# Editing a nanobody against a helix-turn-helix domain

## The surface and the starting design

The target is a helix-turn-helix domain-containing protein; the fold is best known for binding DNA. The binder, a nanobody, covers a patch made of helix faces and the loops beside them, where greasy side chains, threonines and basic residues lie close together. The complexes and the verdicts on binding were all computed from predicted structures; nothing here was measured.

Target sequence: MSEELAIARRAVQLYAETHPRPVHVTQTQAAEMLGITARTVHTLVRTGKLKLNGLGRIPIAQIDELIAARNA

Starting nanobody sequence: EVQLLESGGGLVQAGDSLRLSCAASGRIRGIIFMGWFRQAPGKEREFVAAILWEFDVPYYADSVKGRFTISRDNAKNTVYLQMNSLKPEDTAIYYCAALRYGSGGEPEEEEKYAYWGQGTQVTVSS

Here is the predicted structure of the unmutated complex.
């Protein structure tokens, strides 16, 4: 592995260690992650298919479940 | 790959009802919307109805609200379009279409639908 590649790999690893995956996301972030529109996310929230937490954010586990389901 | 097969078209009289079916097969778990579009002779294809596939939330064009109902059967991977109080203006080829997660499309946006059926003719005589 070249020195430049090793440095780049270590930088990516260090960033991941200091920027953990968010536990909750905004509706806009959910739309980006799912590849759907914010209007569709708002509909899913309004109809109870996605649940908001006390901060008005979507627990990321729900996004993970939808992503897993579309791969099954 | 997703494959869509429409059925249920035919010739009816104004005021009659007709139910269209669209059977989906293949990698259907990647679908966010199933929709119906129609194209009358000499006109552009237009949105009719769509359903959030896994969540059973319907959307309708204004011209069909209150007359048409879109629904799905979980067990058969099939979407239905119940068309009541049919008018001669409803005469068209009706297409089933599917929109994937990742497309970033709204249910009314024809150009965002990746998979299309061959169409079924609905003719409403006066």
């Amino acid at each position: 592995m070249s020195e430049e590649l090793a440095i780049a790999r270590r930088a990516v690893q260090l960033y991941a260690e200091t920027h953990p995956r968010p536990v909750h996301v905004t509706q806009t972030q959910a739309a980006e992650m799912l590849g759907i529109t914010a209007r569709t996310v708002h509909t899913l929230v309004r109809t109870g298919k996605l649940k908001l937490n006390g901060l008005g954010r979507i627990p990321i586990a729900q996004i993970d479940e939808l992503i897993a389901a579309r791969n099954a | 790959e997703v494959q869509l097969l429409e059925s249920g078209g035919g010739l009816v009289q104004a005021g009659d009802s007709l139910r269209l079916s669209c059977a989906a097969s293949g990698r259907i778990r990647g679908i966010i919307f199933m929709g119906w579009f129609r194209q009358a002779p000499g006109k552009e294809r237009e949105f009719v109805a769509a359903i959030l596939w896994e969540f059973d939330v319907p959307y309708y064009a204004d011209s069909v609200k209150g007359r048409f109902t879109i629904s799905r059967d979980n067990a058969k991977n099939t979407v239905y379009l119940q068309m009541n109080s049919l008018k001669p203006e409803d005469t068209a080829i009706y297409y089933c279409a599917a929109l994937r997660y990742g497309s970033g499309g709204e249910p009314e946006e024809e150009e965002k639908y990746a998979y299309w059926g061959q169409g079924t003719q609905v003719t409403v005589s006066s």

Both chains are numbered sequentially from their first residue, so nanobody positions do not follow an antibody numbering scheme.

In the starting model, the binder's first loop placed R29 on the target's R70 and A72, I32 on I36, and F33 on T40. From the second loop, L52 sat on L44, F55 covered L44, K49 and L66, V57 touched T47, and Y59 met R39 and hydrogen-bonded to T43. In the long third loop, Y101 lay on I36 and R70, while G102, S103 and G104 made backbone hydrogen bonds with G35. Near the end of that loop, E106 hydrogen-bonded to T37 and formed a salt bridge with R39, which E108 also engaged.

## Step 1: Y101D and E106D

Two edits in the third loop were made together: Y to D at position 101 and E to D at position 106. Y101 had rested on the target's I36 and R70; E106 had bonded to T37 and R39. The pair was predicted to impair binding severely, so the starting design was kept. The model no longer placed either new residue reliably. Losing the tyrosine ring beside I36 is one plausible cause, but the two edits cannot be separated.

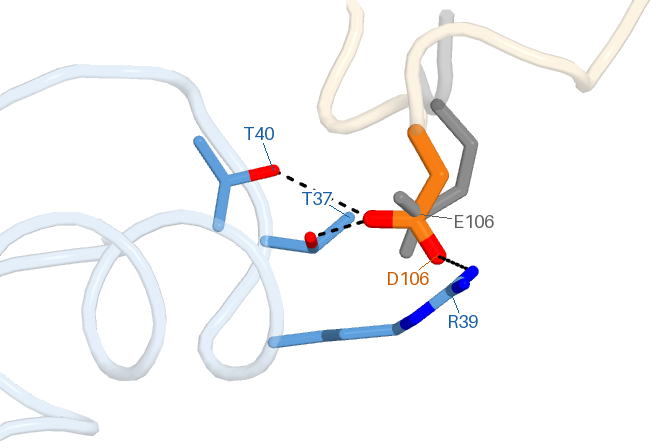
Close-up of E106D, with the old side chain in gray, the new one in orange and the target's T37, R39 and T40 in blue. Dashes in these pictures mark polar contacts in a single prediction; the text goes by what most predictions agree on, which may be fewer bonds.

## Step 2: F55E and V57I

In the second loop, F became E at position 55 and V became I at position 57. F55 had covered the target's L44, K49 and L66, and V57 had touched T47. Together they were predicted to improve binding by a large margin, and both were carried forward. E55 now lay against L44, T47 and K49, while I57 reached T43 as well as T47. Nearby, the binder's E54 gained a salt bridge with K49. An acid probably suits the neighborhood of the basic K49, though the contribution of each edit remains unknown.

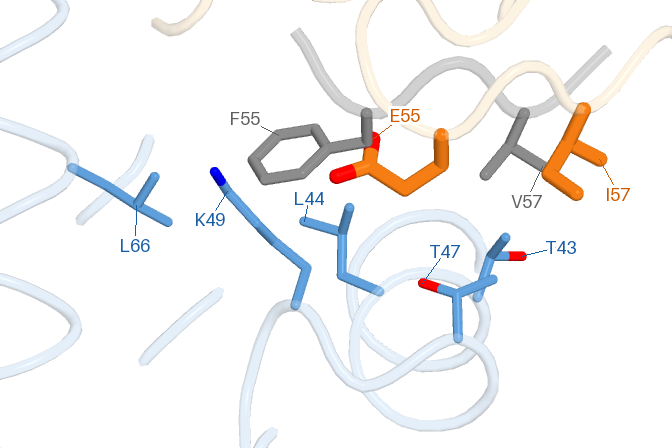
Close-up of F55E and V57I, with the target's T43, L44, T47, K49 and L66.

## Step 3: E54Q and G104F

Next came E to Q at position 54 and G to F at position 104. In the best design so far, E54 held its salt bridge with the target's K49, and G104 made a backbone hydrogen bond with G35. This combination was predicted to impair binding, and neither edit was kept. Q54 had no lasting partner on the target, whereas F104 settled on G35 and I36. Contacts from the binder's I32 and F33 to T40 disappeared. The losses and gains do not show which edit was responsible.

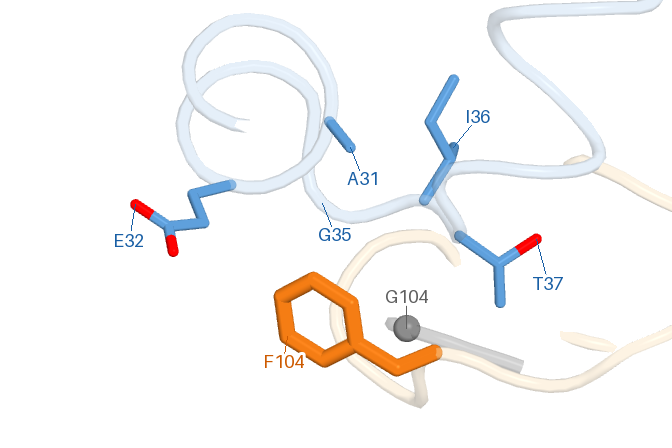
Close-up of G104F, with the target's A31, E32, G35, I36 and T37.

## Step 4: I32A and G104F

G104F was tried again, this time with I to A at position 32. I32 had been resting on the target's T40, and G104 was again bonded through its backbone to G35. Binding was predicted to improve, and both edits joined the best design so far. A32 made no lasting contact, but F104 covered E32, G35 and I36, and Y101 gained a hydrogen bond to R70. E54 exchanged its salt bridge with K49 for contact with R70, so losing that bridge does not by itself account for the previous result. The phenylalanine's large hydrophobic surface probably helped, although I32A may have contributed.

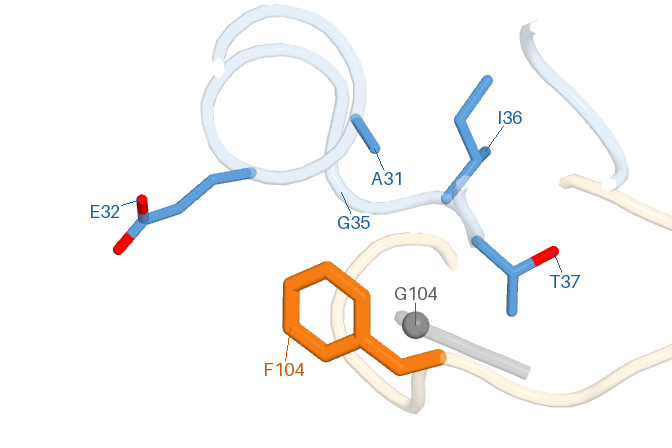
Close-up of G104F, with the target's A31, E32, G35, I36 and T37.

## Step 5: F33Y and E55Y

Here F became Y at position 33 and E became Y at position 55. F33 had only a slight contact with the target's T40, while E55 lay on L44 and K49. The double edit was predicted to impair binding strongly and was dropped. Y33 gained a hydrogen bond to T40, and Y55 covered L44, K49 and L66, yet L52 lost L44 and Y101 lost its hydrogen bond to R70. More contact at position 55 may not have made up for losing a negative charge near K49.

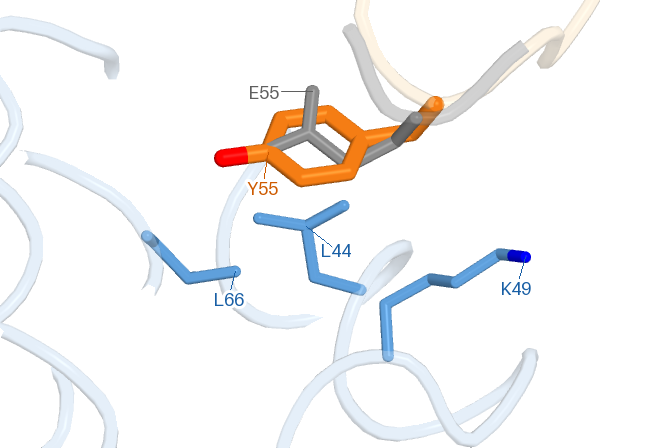
Close-up of E55Y, with the target's L44, K49 and L66.

## Step 6: Y101V

A single edit, Y to V at position 101, replaced a ring that lay on the target's I36 and R70 and hydrogen-bonded to R70. It was predicted to impair binding greatly, so Y101 stayed. V101 touched G35 and R70 but lost both I36 and the hydrogen bond. Valine is smaller and has no hydroxyl group, which plausibly explains the loss, even though E55 gained a salt bridge with R70.

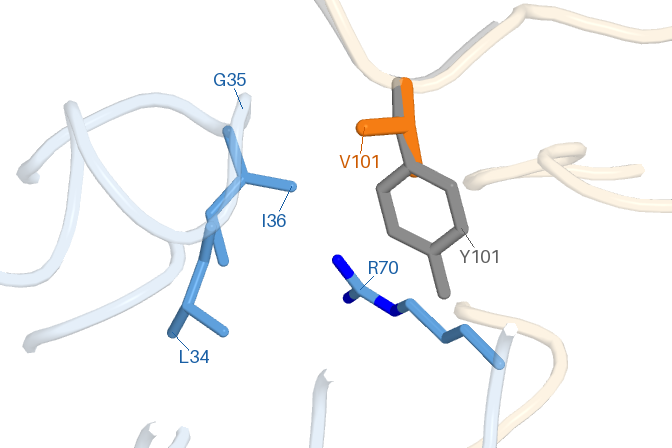
Close-up of Y101V, with the target's L34, G35, I36 and R70.

## Step 7: P107V and E108G

Late in the third loop, P was changed to V at position 107 and E to G at position 108. P107 had brushed the target's R39; E108 had formed a salt bridge with it. The result was a large predicted impairment of binding, and the best design so far was unchanged. Neither new residue had a trustworthy placement. Glycine cannot supply the charge that had faced R39, a likely but not isolated cause.

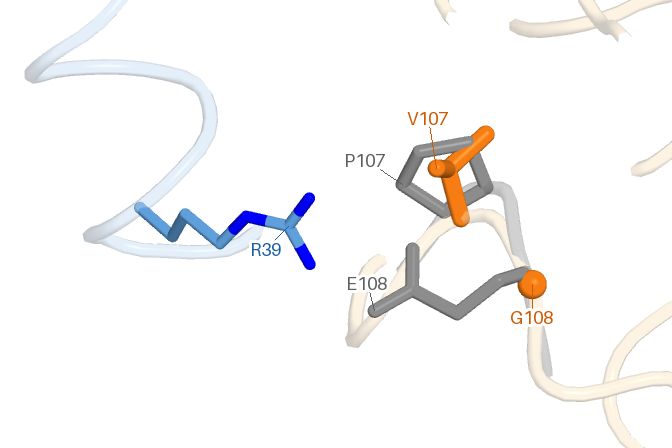
Close-up of P107V and E108G, with the variant laid onto the earlier design's pose beside the target's R39.

## Step 8: E55F and F104G

This step reversed two earlier edits, with E to F at position 55 and F to G at position 104. E55 had rested on the target's L44 and K49, and F104 on E32, G35 and I36. Binding was predicted to be far poorer, and both reversals were rejected. F55 regained L66 alongside L44 and K49, but G104 was left with little more than a graze of T37. Removing the phenylalanine's hydrophobic surface probably hurt, with the lost charge at position 55 a possible second cause.

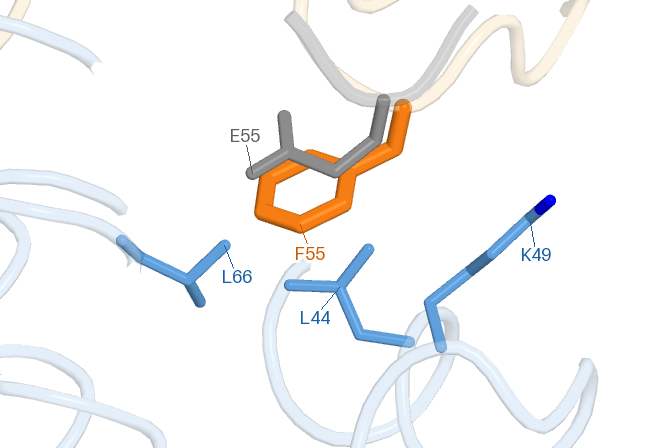
Close-up of E55F, with the target's L44, K49 and L66.

## Step 9: G105D

G to D at position 105 was made alone. G105 had only a light contact with the target's T37. Even so, the edit was predicted to impair binding by a wide margin, and the glycine was retained. The model gave no dependable position for D105. A likely reason is that this part of the loop has little room for a side chain or relies on glycine's flexibility.

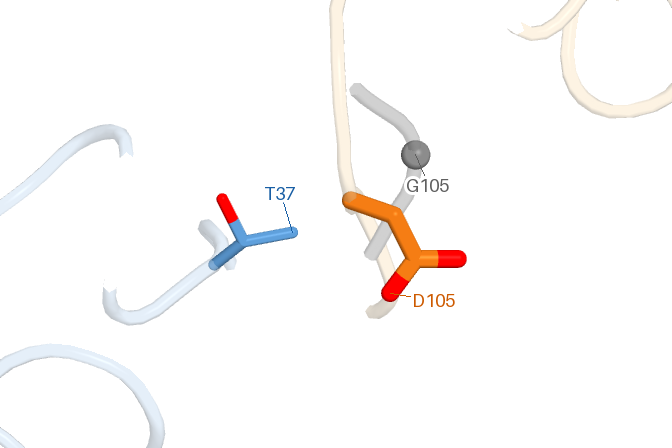
Close-up of G105D, with the variant laid onto the earlier design's pose beside the target's T37.

## Step 10: L52P

At position 52, L was replaced by P. The leucine had covered the target's T40 and L44 from the second loop. A severe loss of binding was predicted, and L52 was kept. Where P52 would sit remained uncertain. Proline offers less hydrophobic reach than leucine and also stiffens the backbone; either could be to blame.

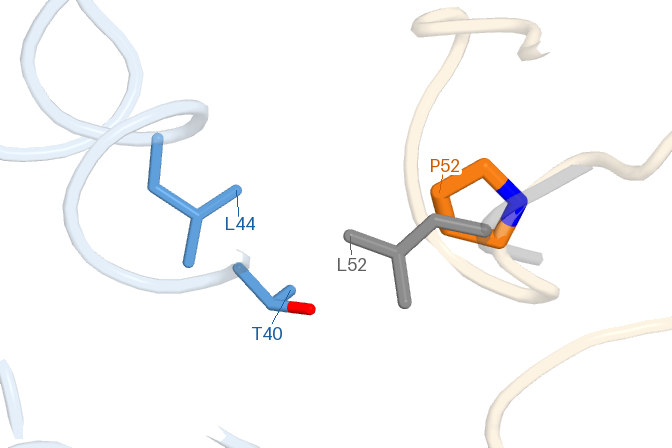
Close-up of L52P, with the variant laid onto the earlier design's pose beside the target's T40 and L44.

## Step 11: I57L and E108V

I to L at position 57 was paired with E to V at position 108. I57 had touched the target's T43 and T47, and E108 had held a salt bridge with R39. The pair was predicted to impair binding heavily, leaving the best design so far in place. L57 kept T43 but exchanged T47 for K49, and V108 found no steady partner. The binder's E106 lost its own salt bridge with R39 too. Loss of negative charge around R39 is the likelier cause, though the leucine may have added to it.

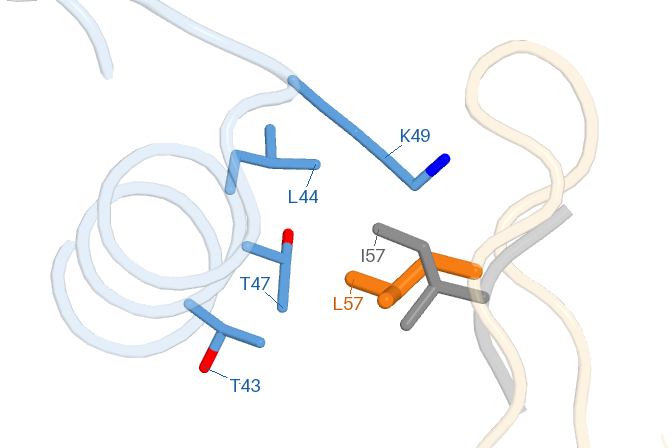
Close-up of I57L, with the target's T43, L44, T47 and K49.

## Step 12: Y101H

Position 101 was edited alone again, from Y to H. The tyrosine lay on the target's I36 and R70, with a hydrogen bond to R70. Histidine was predicted to make binding much worse and was not adopted. H101 kept both its contact and its hydrogen bond with R70, but lost I36. Its smaller, more polar ring probably suits that greasy neighbor less well.

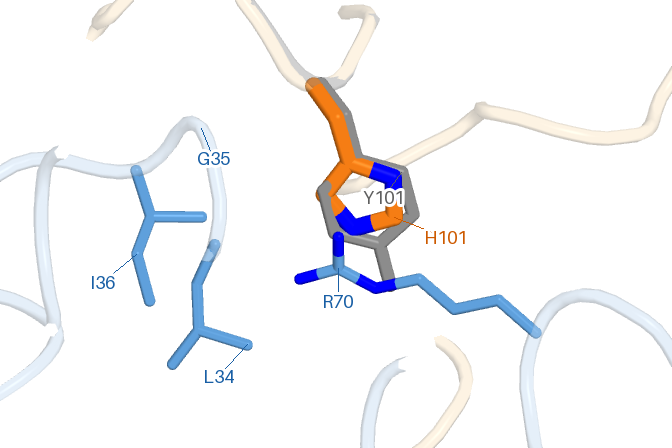
Close-up of Y101H, with the target's L34, G35, I36 and R70.

## Step 13: Y101E and E108V

Y to E at position 101 was joined by E to V at position 108. These positions had served the target's I36 and R70, and its R39, respectively. Binding was predicted to suffer badly, and neither edit was kept. No reliable arrangement emerged for the new side chains. An acid at 101 might have been expected to attract R70, but it cannot replace the tyrosine ring on I36; the missing charge at 108 may matter as well.

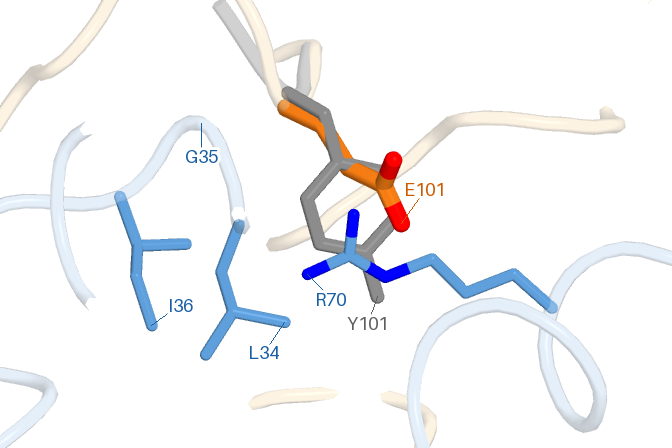
Close-up of Y101E, with the variant laid onto the earlier design's pose beside the target's L34, G35, I36 and R70.

## Step 14: G102R and E106V

G became R at position 102, and E became V at position 106. G102 had bonded through its backbone to the target's G35, while E106 had joined T37 and R39. The prediction was a large impairment, so both original residues remained. The model could not settle the altered loop against the target. Valine cannot form a salt bridge with R39, but the bulky arginine at 102 may be equally at fault.

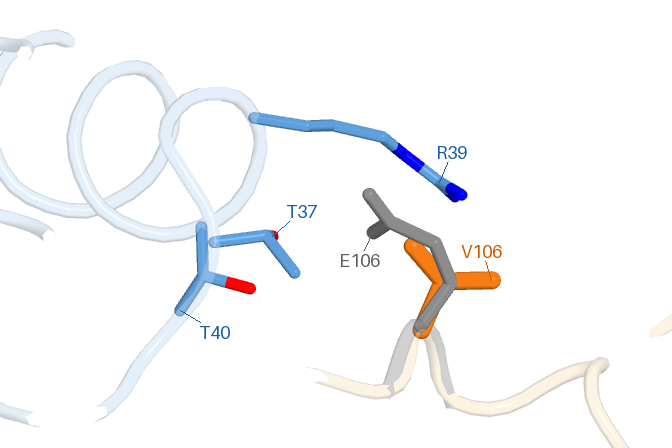
Close-up of E106V, with the variant laid onto the earlier design's pose beside the target's T37, R39 and T40.

## Step 15: E54Q

E to Q at position 54 returned, now as a lone edit. In the best design so far, E54 rested on the target's R70 without a salt bridge. This time the edit was predicted to improve binding, and Q54 was carried forward. Its side chain hydrogen-bonded to the backbone of L66 and R70 and also lay against A69 and R70. Glutamine's neutral amide appears well suited to these backbone groups.

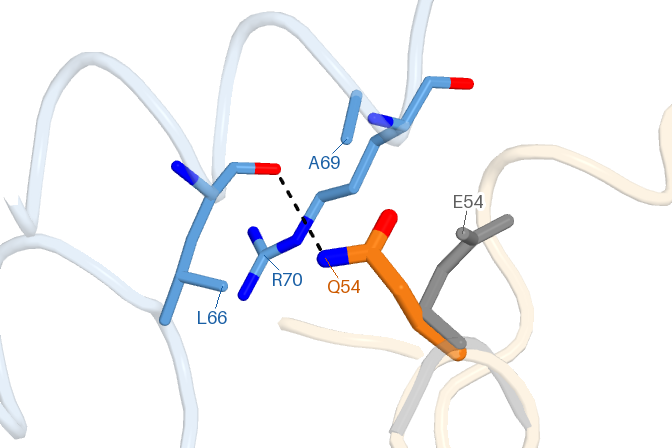
Close-up of E54Q, with the target's L66, A69 and R70.

## Step 16: L52V and G105R

L to V at position 52 was combined with G to R at position 105. L52 had covered the target's T40 and L44; G105 had grazed T37. Together they were predicted to impair binding profoundly, and both were discarded. Neither new residue was placed with confidence. Valine's shorter reach and arginine's bulk are both plausible causes.

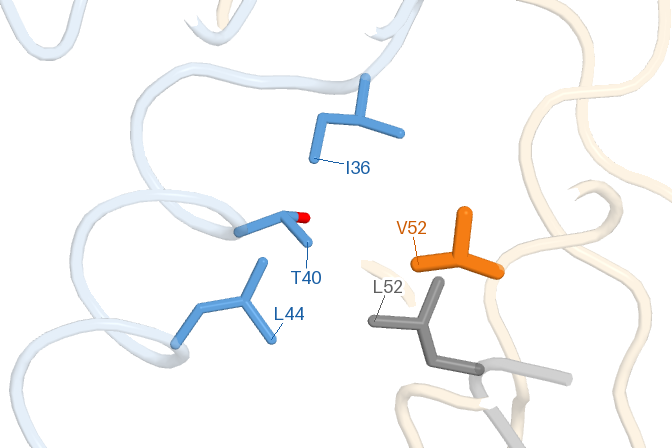
Close-up of L52V, with the target's I36, T40 and L44.

## Step 17: Y101R and E106G

Finally, Y was changed to R at position 101 and E to G at position 106. Y101 had contacted the target's I36 and R70, and E106 had held T37 and R39. The outcome was another large predicted impairment, and the best design so far stood. The model offered no firm position for either replacement. Arginine at 101 would bring positive charge toward R70, a likely problem, while glycine at 106 removes the acid facing R39.

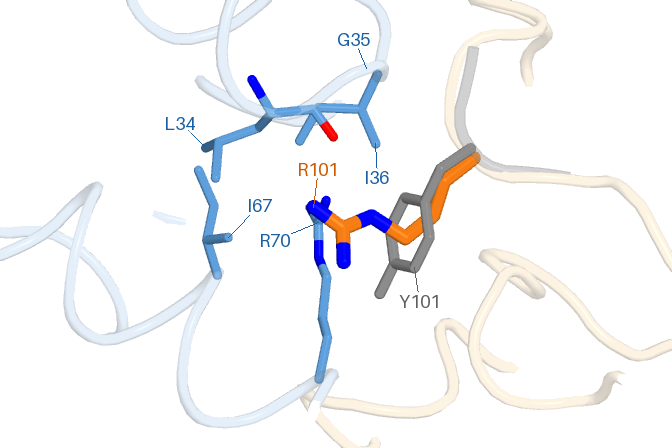
Close-up of Y101R, with the variant laid onto the earlier design's pose beside the target's L34, G35, I36, I67 and R70.

## The best design

The overall best was the design reached with E54Q. It carries I32A, E54Q, F55E, V57I and G104F, and is predicted to bind far better than the starting nanobody.

Final nanobody sequence: EVQLLESGGGLVQAGDSLRLSCAASGRIRGIAFMGWFRQAPGKEREFVAAILWQEDIPYYADSVKGRFTISRDNAKNTVYLQMNSLKPEDTAIYYCAALRYGSFGEPEEEEKYAYWGQGTQVTVSS

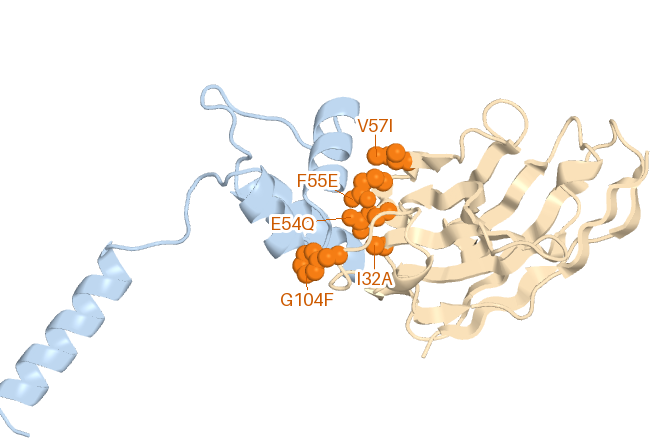
The whole final complex, with the target in pale blue, the binder in pale orange and the side chains that differ from the start as orange spheres.

## What this target wants from a binder

The predictions favor a tyrosine at position 101, where it can cover the target's I36 and hydrogen-bond to R70. Valine and histidine each failed there alone; aspartate, glutamate and arginine failed only in pairs, so their evidence is weaker. They also favor acids facing R39: glutamate at 106 and 108, although every edit at those positions had a partner. Charge alone may not suffice at 106, since the pair containing the shorter aspartate also did badly.

In the second loop, leucine at 52 is favored over L44 and T40. Glutamate at 55 looks better than phenylalanine or tyrosine near K49, and isoleucine at 57 suits the threonines, but neither position was tested alone. Glutamine at 54 has clearer support, with one caution: it accompanied a poorer result in an earlier background.

In the third loop, phenylalanine at 104 is favored against G35 and I36, with its exact share unresolved. Glycine is best left at 105, and probably at 102, where the backbone meets G35. What to avoid, then, is shrinking the hydrophobic contacts at 52 and 101, removing the acids opposite R39, or adding side chains at 105. Extra contact is not a safe guide by itself: tyrosine and phenylalanine at 55 both touched more of the target in designs predicted to bind worse.